User: The target is a colicin immunity protein / pyocin immunity protein from Gammaproteobacteria.

Target sequence: MSRDKLIKLILKIQGNEGTEEETDADIDLLVNSVLDPEAVDYIFHHEWTADFIADKIISYTPMVL

Starting antibody Fv, each chain numbered sequentially: VH: QVQLVQSGAEVKKPGSSVKVSCKASGGSIDGPTISWVRQAPGQGLEWMGWIAALVGKANYAQKFQGRVIITADESSNTAYMELNSLKSEDTAVYYCAKVYKTVSRRGGSYATIYMDIWGQGTMVTVSS VL: DIVLTQTPLSLPVSLGDQASISCRSSQSLLDSYGNNALHWYLQKPGQSPKLLIYKGSDRASGVPDRFSGSGSGTDFTLKISRVEAEDLGVYFCSQGDPYYPVTFGAGTKLELK

Predicted structure:
Amino acid sequence: MSRDKLIKLILKIQGNEGTEEETDADIDLLVNSVLDPEAVDYIFHHEWTADFIADKIISYTPMVL
Amino acid sequence: QVQLVQSGAEVKKPGSSVKVSCKASGGSIDGPTISWVRQAPGQGLEWMGWIAALVGKANYAQKFQGRVIITADESSNTAYMELNSLKSEDTAVYYCAKVYKTVSRRGGSYATIYMDIWGQGTMVTVSS
Amino acid sequence: DIVLTQTPLSLPVSLGDQASISCRSSQSLLDSYGNNALHWYLQKPGQSPKLLIYKGSDRASGVPDRFSGSGSGTDFTLKISRVEAEDLGVYFCSQGDPYYPVTFGAGTKLELK
């Protein structure tokens, strides 16, 4: 799996082109494929490009807060 | 349905290392996050860390930081856990498990984490 | 780290009894969306753990309805309405807050009297 696959998944979610069920499935896939617990928030609560979101997810450093 | 099959039991000497494999079948290793949990004889469960193979990132429990390396190989559909500098107290059954996260659509990123599919376990015995 | 305290540590029963197991968390596991990050597993002798209950009260696929989970925040309970022989083993609670390392309770051994 690669950065390109992550970007494609984010673009698919951002585009909201499928049914609600298809979008929910894509969100579930994203959440289960990355460590960053805020990944979905980056998509829905910011005006960021898929490239930028992907790089934030990839650079995520786990921490206990 | 995904199944996780682990490598066989190992007997190791103190100071050595062990590398346990966890092969996914009926699904891809690079989709799910894979967690590693161990259980010493007669003891409870202890989380060691996990890997998200899609992004190639691992996170470790502080107790194991610096001694454990968790990796995944997409081409063989296999995750690995390597534990270094083995001591007798590392004698345990080591499990891999598929992590599942659920997300509330109302708020986005708040997910709860549980392990729905577990490998059969690998007994690692560390003795002189 | 989030500490989970299970009681009792050993629970002797007769088949057909109701069983009740408690898990208390050192901090609230209730998120802002009303979901509890508390899960229950059963480990039968010689087997790997299996998920029974997730999010405090939701039964995993294939889990009989004699198993029920309840509670919220810091106090959680697993109940078995009529214990069967296949239910014997060690029950673990686990928390899955994504901002904390995963932790488990010490386990409750459900065993015959």

Expert: Every structure and binding effect discussed here is predicted by computation, not measured.

User: What happens with heavy P32Y and heavy A111L?

Expert: This mutant shows a large predicted gain and becomes the working design. Heavy A111 has no stable contact, whereas leucine reaches target V31 and P37, a nonpolar patch that plausibly suits it. Heavy position 32 only grazes target N32 before and after, but a nearby backbone hydrogen bond to target S33 moves from heavy G31 to D30, suggesting that the loop settles differently without proline. Either edit could be responsible.

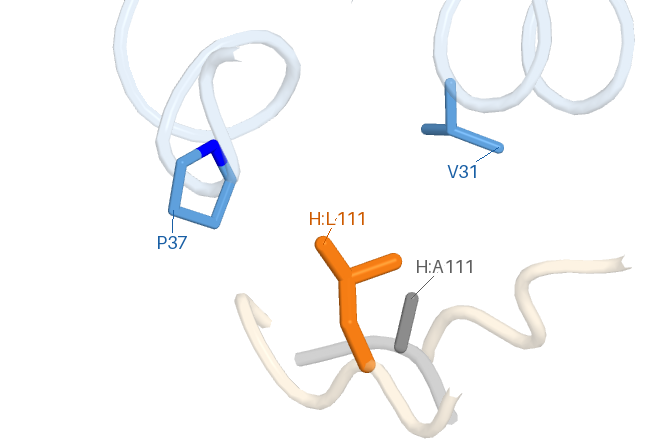
Heavy A111L is shown with the old side chain in gray, the new one in orange, and target V31 and P37 in blue. Only one of the repeated predictions is pictured each time, with dashes for its possible hydrogen bonds; some don't hold up in repeat predictions, and the text doesn't count them.

User: How about heavy G31N with heavy Y100P?

Expert: Computed binding goes down sharply. In the working design, heavy G31 lightly brushes target L29, N32 and S33, and heavy Y100 brushes target D28 and N32. The mutant cannot be placed reliably, so its contacts are unknown. Removing glycine and adding proline both restrict the backbone, which may distort these loops.

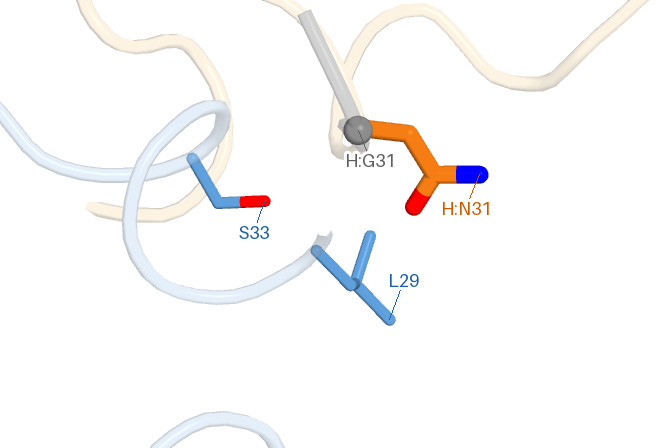
Heavy G31N appears beside target L29 and S33.

User: And heavy G31I with heavy A52L?

Expert: The pair is expected to reduce affinity greatly. Heavy A52 normally rests against target V34 and L35, with heavy G31 close to target L29, N32 and S33. Larger side chains may not fit, but there is no trustworthy model of the complex to show which is at fault.

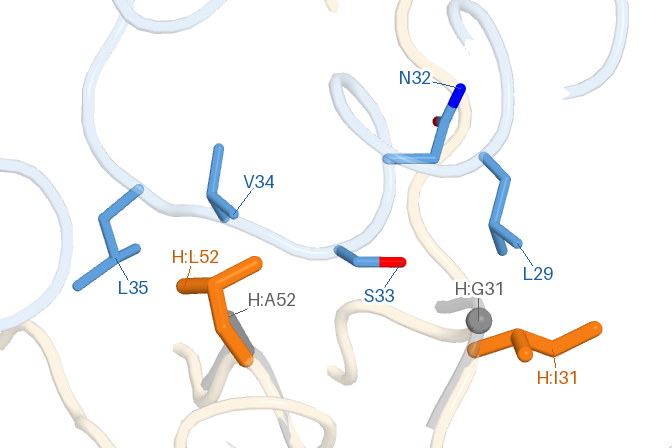
Heavy A52L and G31I are drawn with target L29, N32, S33, V34 and L35.

User: What do heavy T33Y and heavy R106I do?

Expert: They bring a large predicted loss. Heavy T33 hydrogen-bonds to the backbone of target N32 through both its backbone and its side chain. Tyrosine trades this for packing on target N32, V34 and L35 and a bond to the V34 backbone, while heavy W50 loses target L35, perhaps crowded out. Heavy R106I also gives up contact with target T23 and a salt bridge to target D24, so both edits are suspects.

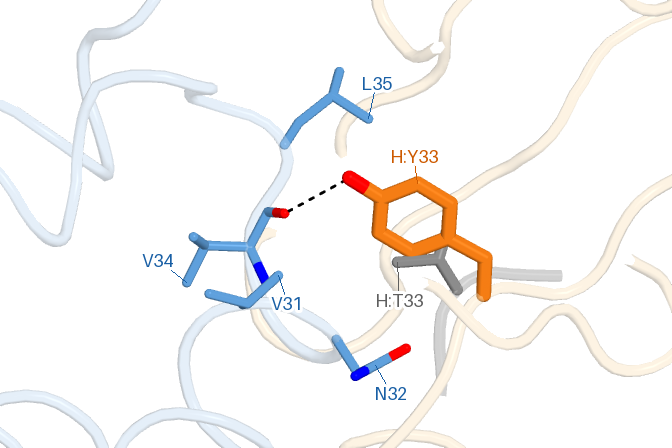
Heavy T33Y is shown among target V31, N32, V34 and L35.

User: What if heavy T33Y comes with heavy R105K?

Expert: That is computed to be unfavorable too, though less severely. The tyrosine makes the same trade, and heavy W50 again leaves target L35. Lysine at heavy 105 keeps the charge but not arginine's packing and salt bridge with target D24. The repeated rearrangement suggests that a bulky ring suits heavy position 33 poorly.

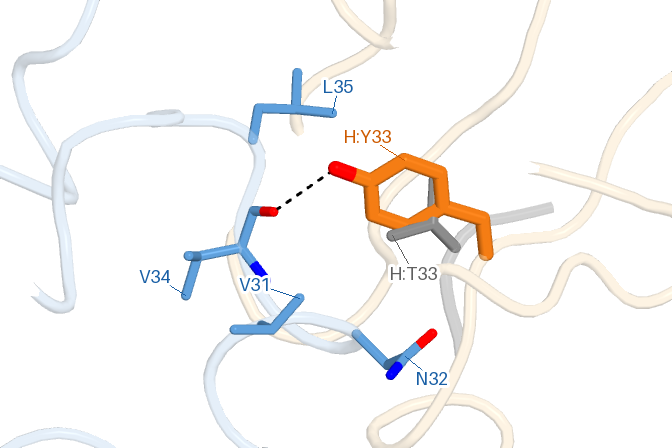
Target V31, N32, V34 and L35 accompany heavy T33Y in this mutant.

User: How does heavy D30T with heavy R106G fare?

Expert: Computed binding is essentially unchanged, and the working design stays. Threonine at heavy 30 keeps the backbone hydrogen bond to target S33 but drops the salt bridge to target K5. Glycine at heavy 106 loses target T23 and D24. These salt bridges seem to contribute little, as is common when water competes for the charges.

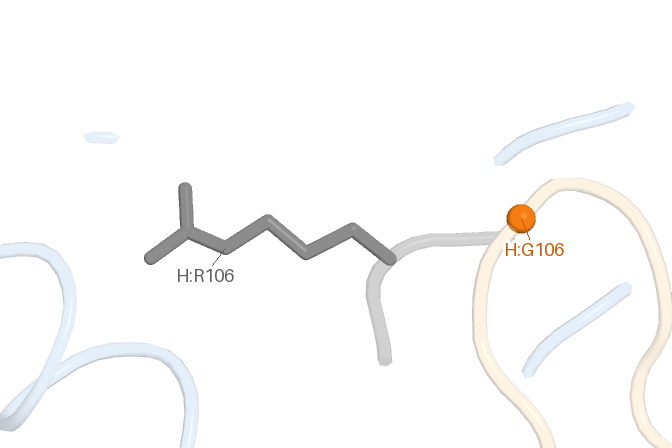
Heavy R106G is shown with the old binder laid onto the new pose and no target residue near enough to draw.

User: What about heavy G31E, A52G, L54E and V103I together?

Expert: This mutant is far inferior by the score, and its binding position is uncertain. Beforehand, heavy L54 lies against target K5, L6 and S33, heavy A52 against target V34 and L35, and heavy V103 against target V31. Charging one nonpolar contact and trimming another could be costly, as could replacing heavy G31, but the effects cannot be separated.

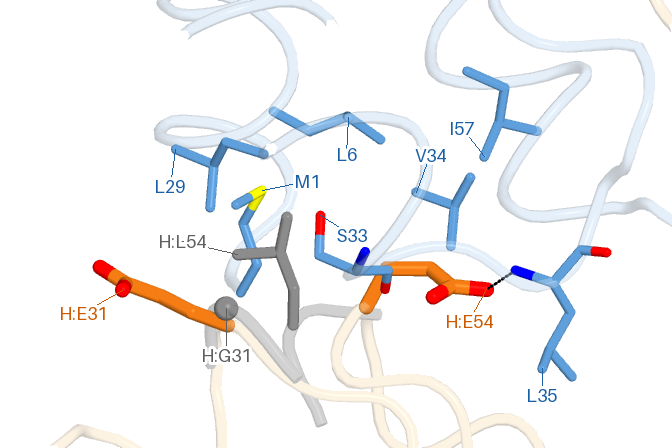
Heavy L54E and G31E appear with target M1, L6, L29, S33, V34, L35 and I57.

User: And heavy G107V with heavy L111I?

Expert: Predicted affinity holds about level, and neither edit is kept. Valine loses the backbone hydrogen bond from heavy G107 to target H45. Isoleucine at heavy 111 retains target P37 but not V31. Neither lost contact looks essential.

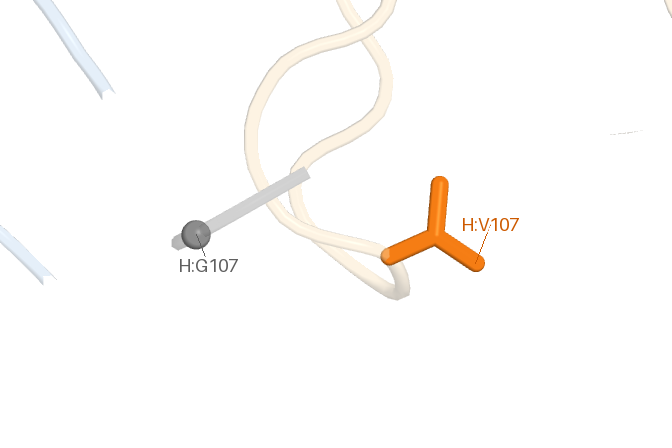
Heavy G107V is seen with the old binder superimposed on the new pose and no target residue within drawing range.

User: What comes of heavy K57Y and heavy R106A?

Expert: A large loss is predicted. Heavy K57 lies along target L35 and hydrogen-bonds to the backbone of target Y60, whereas tyrosine only meets target I58. Light Y100 and P101 also lose target V64 and L65, respectively. Alanine at heavy 106 gives up target T23 and D24, but glycine does so without evident cost. The likelier cause is thus losing the lysine, which combines a nonpolar stem with a hydrogen-bonding tip.

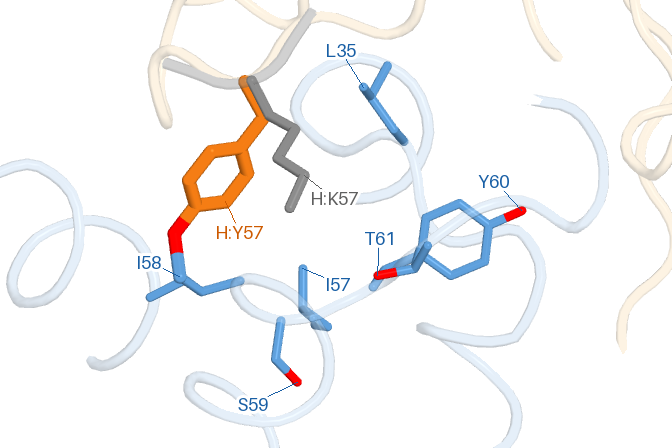
Heavy K57Y is drawn with target L35, I57, I58, S59, Y60 and T61.

User: How about heavy T33A with heavy S109V?

Expert: The pair is computed to be roughly neutral and is not carried forward. Alanine at heavy 33 loses the side-chain hydrogen bond to target N32 but, unlike tyrosine, preserves the backbone pairing. Heavy 109 goes from skimming target P37 and D41 to packing against target V40. The threonine hydroxyl may be dispensable, or the valine may compensate.

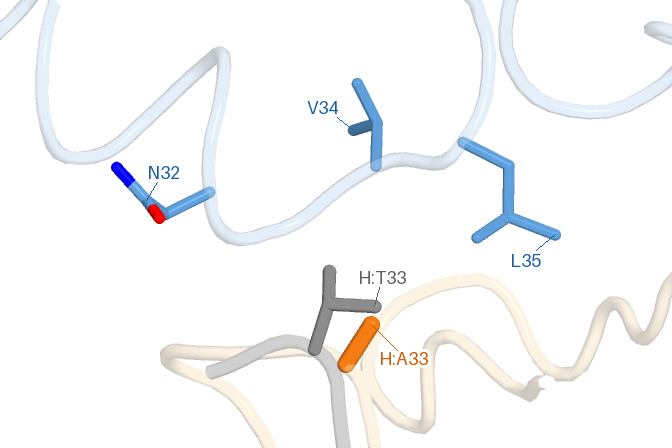
Heavy T33A is shown near target N32, V34 and L35.

User: What do heavy Y32P and light Y100S do?

Expert: Computed binding goes down steeply. Light Y100 rests on target V64, while serine merely grazes target L65, and light P101 loses target V64 too. Restoring heavy P32 leaves the faint contact with target N32 as it is, but returns the target S33 hydrogen bond from heavy D30 to G31. Lost packing, altered loop shape or both could explain the result.

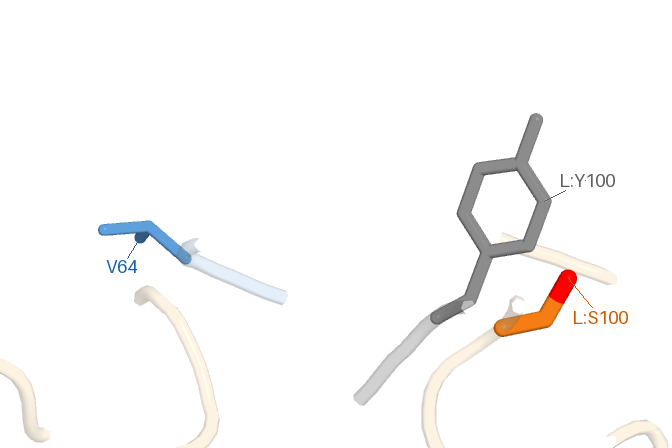
Light Y100S appears next to target V64.

User: And heavy L54H with light Y99R?

Expert: These edits are computed to be strongly unfavorable. They replace the leucine against target K5, L6 and S33, and a tyrosine that covers target P37 and hydrogen-bonds to target E38. Arginine might seem a match for that glutamate, but no dependable bound structure emerges. Both replacements are more polar, so poorer nonpolar packing is one possible reason.

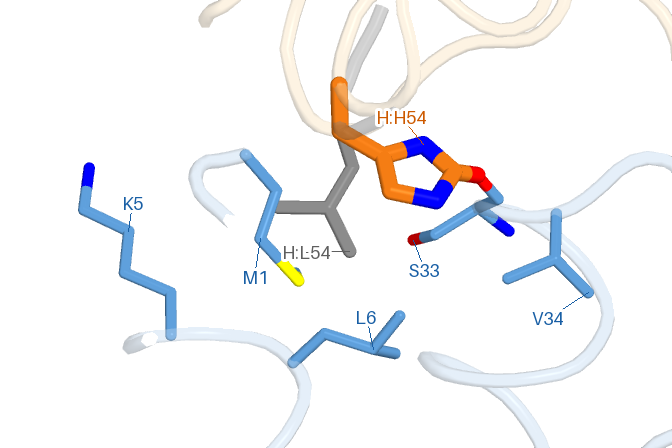
Heavy L54H is shown with target M1, K5, L6, S33 and V34.

User: What about heavy Y32P with heavy Y100R?

Expert: The mutant is expected to reduce affinity substantially. That is despite arginine turning the slight contact of heavy Y100 with target D28 and N32 into a salt bridge to D28. Heavy P32 still only grazes target N32, and the target S33 bond again shifts to heavy G31. Both mutants restoring this proline fare badly, which points to loop shape more than direct contact.

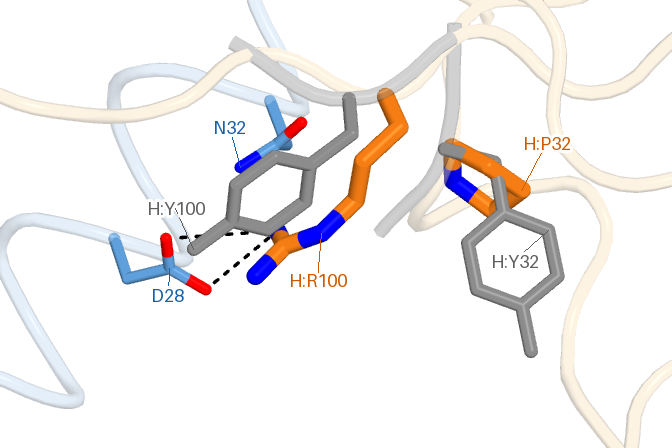
Heavy Y100R and Y32P are drawn beside target D28 and N32.

User: How does heavy V55Y with heavy K101H fare?

Expert: It is about even by the score, so the working design stands. Heavy V55 touches target I58, while tyrosine also reaches target V34 and I57 and bonds to the backbone of target L35. Histidine keeps the contacts of heavy K101 with target V31 and N32 but loses its bond to the target V34 backbone. Heavy D30 also loses its bond to target S33, and heavy L111 leaves target P37. Gains and losses may cancel.

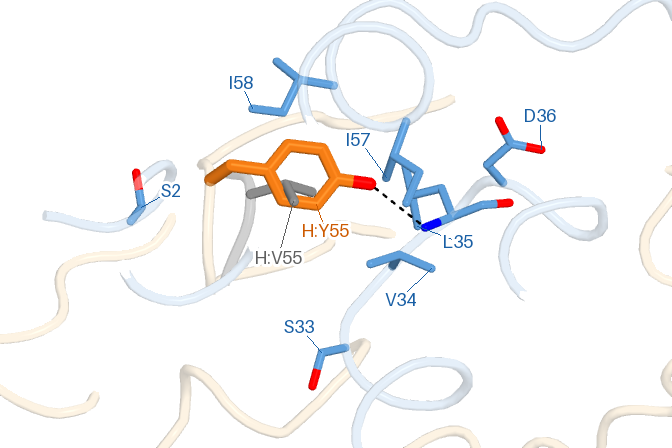
Heavy V55Y appears among target S2, S33, V34, L35, D36, I57 and I58.

User: What happens with heavy T33N and heavy W50M?

Expert: Computed binding goes up, and both edits enter the working design. Asparagine keeps threonine's hydrogen bonds to target N32 and also reaches the backbone of target V34. Its compact amide seems well matched to this exposed backbone. Methionine takes over tryptophan's packing on target L35 with less bulk. Farther away, heavy Y60 pairs backbones with target L65, and heavy Q62 replaces light Y100 and P101 against target V64. Neither edit can be credited alone.

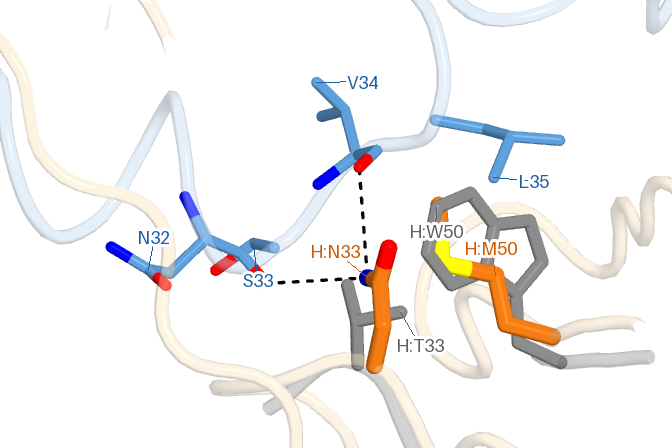
Heavy T33N and W50M are shown with target N32, S33, V34 and L35.

User: And heavy Y100R and M115L with light D58N and Y100S?

Expert: The combination is expected to enhance affinity and becomes the working design. Heavy R100 forms a salt bridge with target D28, which tyrosine only skims. Heavy 115 and light 58 make no lasting contact before or after, and light 100 just brushes target L65 either way. Heavy V103 gains target I27 and heavy R105 gains target F44 and H45, while heavy L111 loses target V31 and P37, and light P98 loses target P37.

The salt bridge is an appealing explanation, but it is not isolated. Heavy Y100R and light Y100S each appear earlier in a losing mutant with heavy Y32P, which adds to the suspicion of proline, although the background now differs.

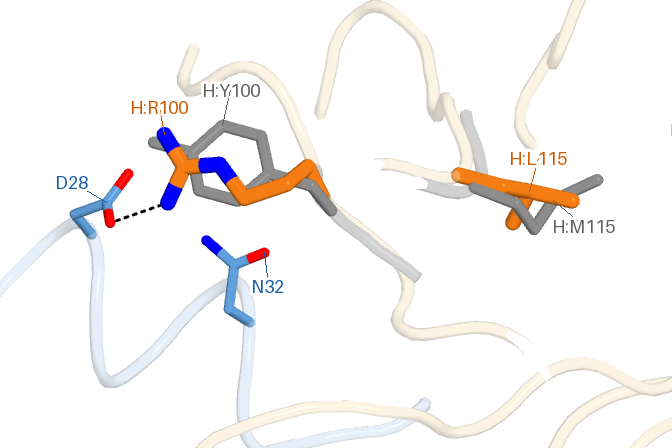
Heavy Y100R and M115L appear with target D28 and N32.

User: What about heavy M50V, V55W, S104I and G107H?

Expert: They give a large predicted loss and are not kept. Tryptophan at heavy 55 exchanges target V34 for target M1, L6, I57 and I58. The other positions hold their contacts: heavy 50 with target L35, heavy 104 faintly with target V40, and the heavy 107 backbone with target H45. However, heavy N33 loses its bond to target V34, heavy K57 leaves target P62, and heavy N59 leaves target L35. The large ring or the shorter valine may disturb this central fit.

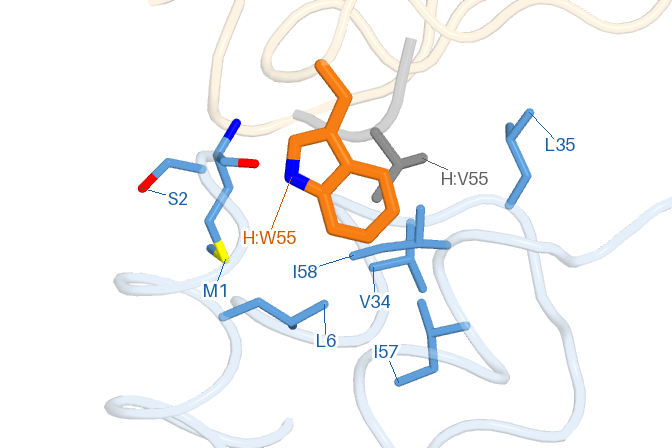
Heavy V55W is drawn with target M1, S2, L6, V34, L35, I57 and I58.

User: Which design comes out best overall?

Expert: It is the one carrying heavy P32Y, T33N, W50M, Y100R, A111L and M115L, with light D58N and Y100S. It is far superior to the start by the score, and its interface is modelled with confidence.

Final sequence: VH: QVQLVQSGAEVKKPGSSVKVSCKASGGSIDGYNISWVRQAPGQGLEWMGMIAALVGKANYAQKFQGRVIITADESSNTAYMELNSLKSEDTAVYYCAKVRKTVSRRGGSYLTIYLDIWGQGTMVTVSS VL: DIVLTQTPLSLPVSLGDQASISCRSSQSLLDSYGNNALHWYLQKPGQSPKLLIYKGSNRASGVPDRFSGSGSGTDFTLKISRVEAEDLGVYFCSQGDPYSPVTFGAGTKLELK

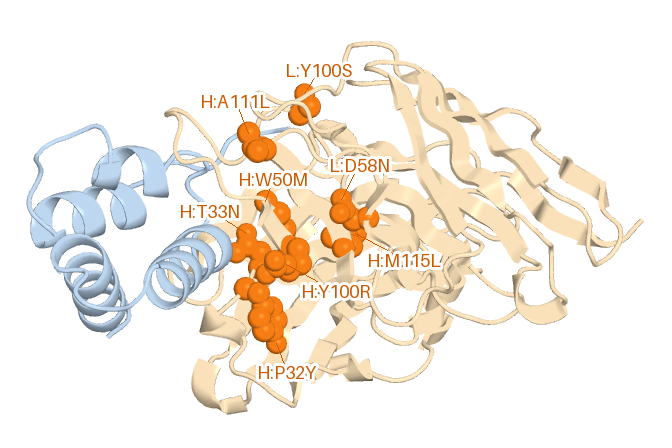
The whole final complex shows the target in pale blue, the binder in pale orange, and side chains that differ from the start as orange spheres.

User: So what does this target want from a binder?

Expert: The predictions favor hydrogen bonds to the backbone of target V31, N32 and V34, supplied by a compact asparagine at heavy 33 and lysine at heavy 101. Around these they favor nonpolar packing: heavy M50, A52 and V55 over target V34 and L35, heavy L54 against target K5, and heavy V103 on target I27 and V31. Heavy Y110 and light Y99 place aromatic rings on target P37.

Long basic side chains appear to suit heavy 57, which reaches the backbone of target I58 and Y60, and heavy 100, which faces target D28. The salt bridges from heavy 30 and 106 look optional.

The clearest things to avoid are proline at heavy 32 and tyrosine at heavy 33 or 57. Replacing heavy G31, resizing heavy A52, making heavy L54 polar and putting tryptophan at heavy 55 also accompany large predicted losses, though always alongside other edits. Overall, the predictions favor side chains that preserve the central backbone hydrogen bonds over bulkier ones that add contact at their expense.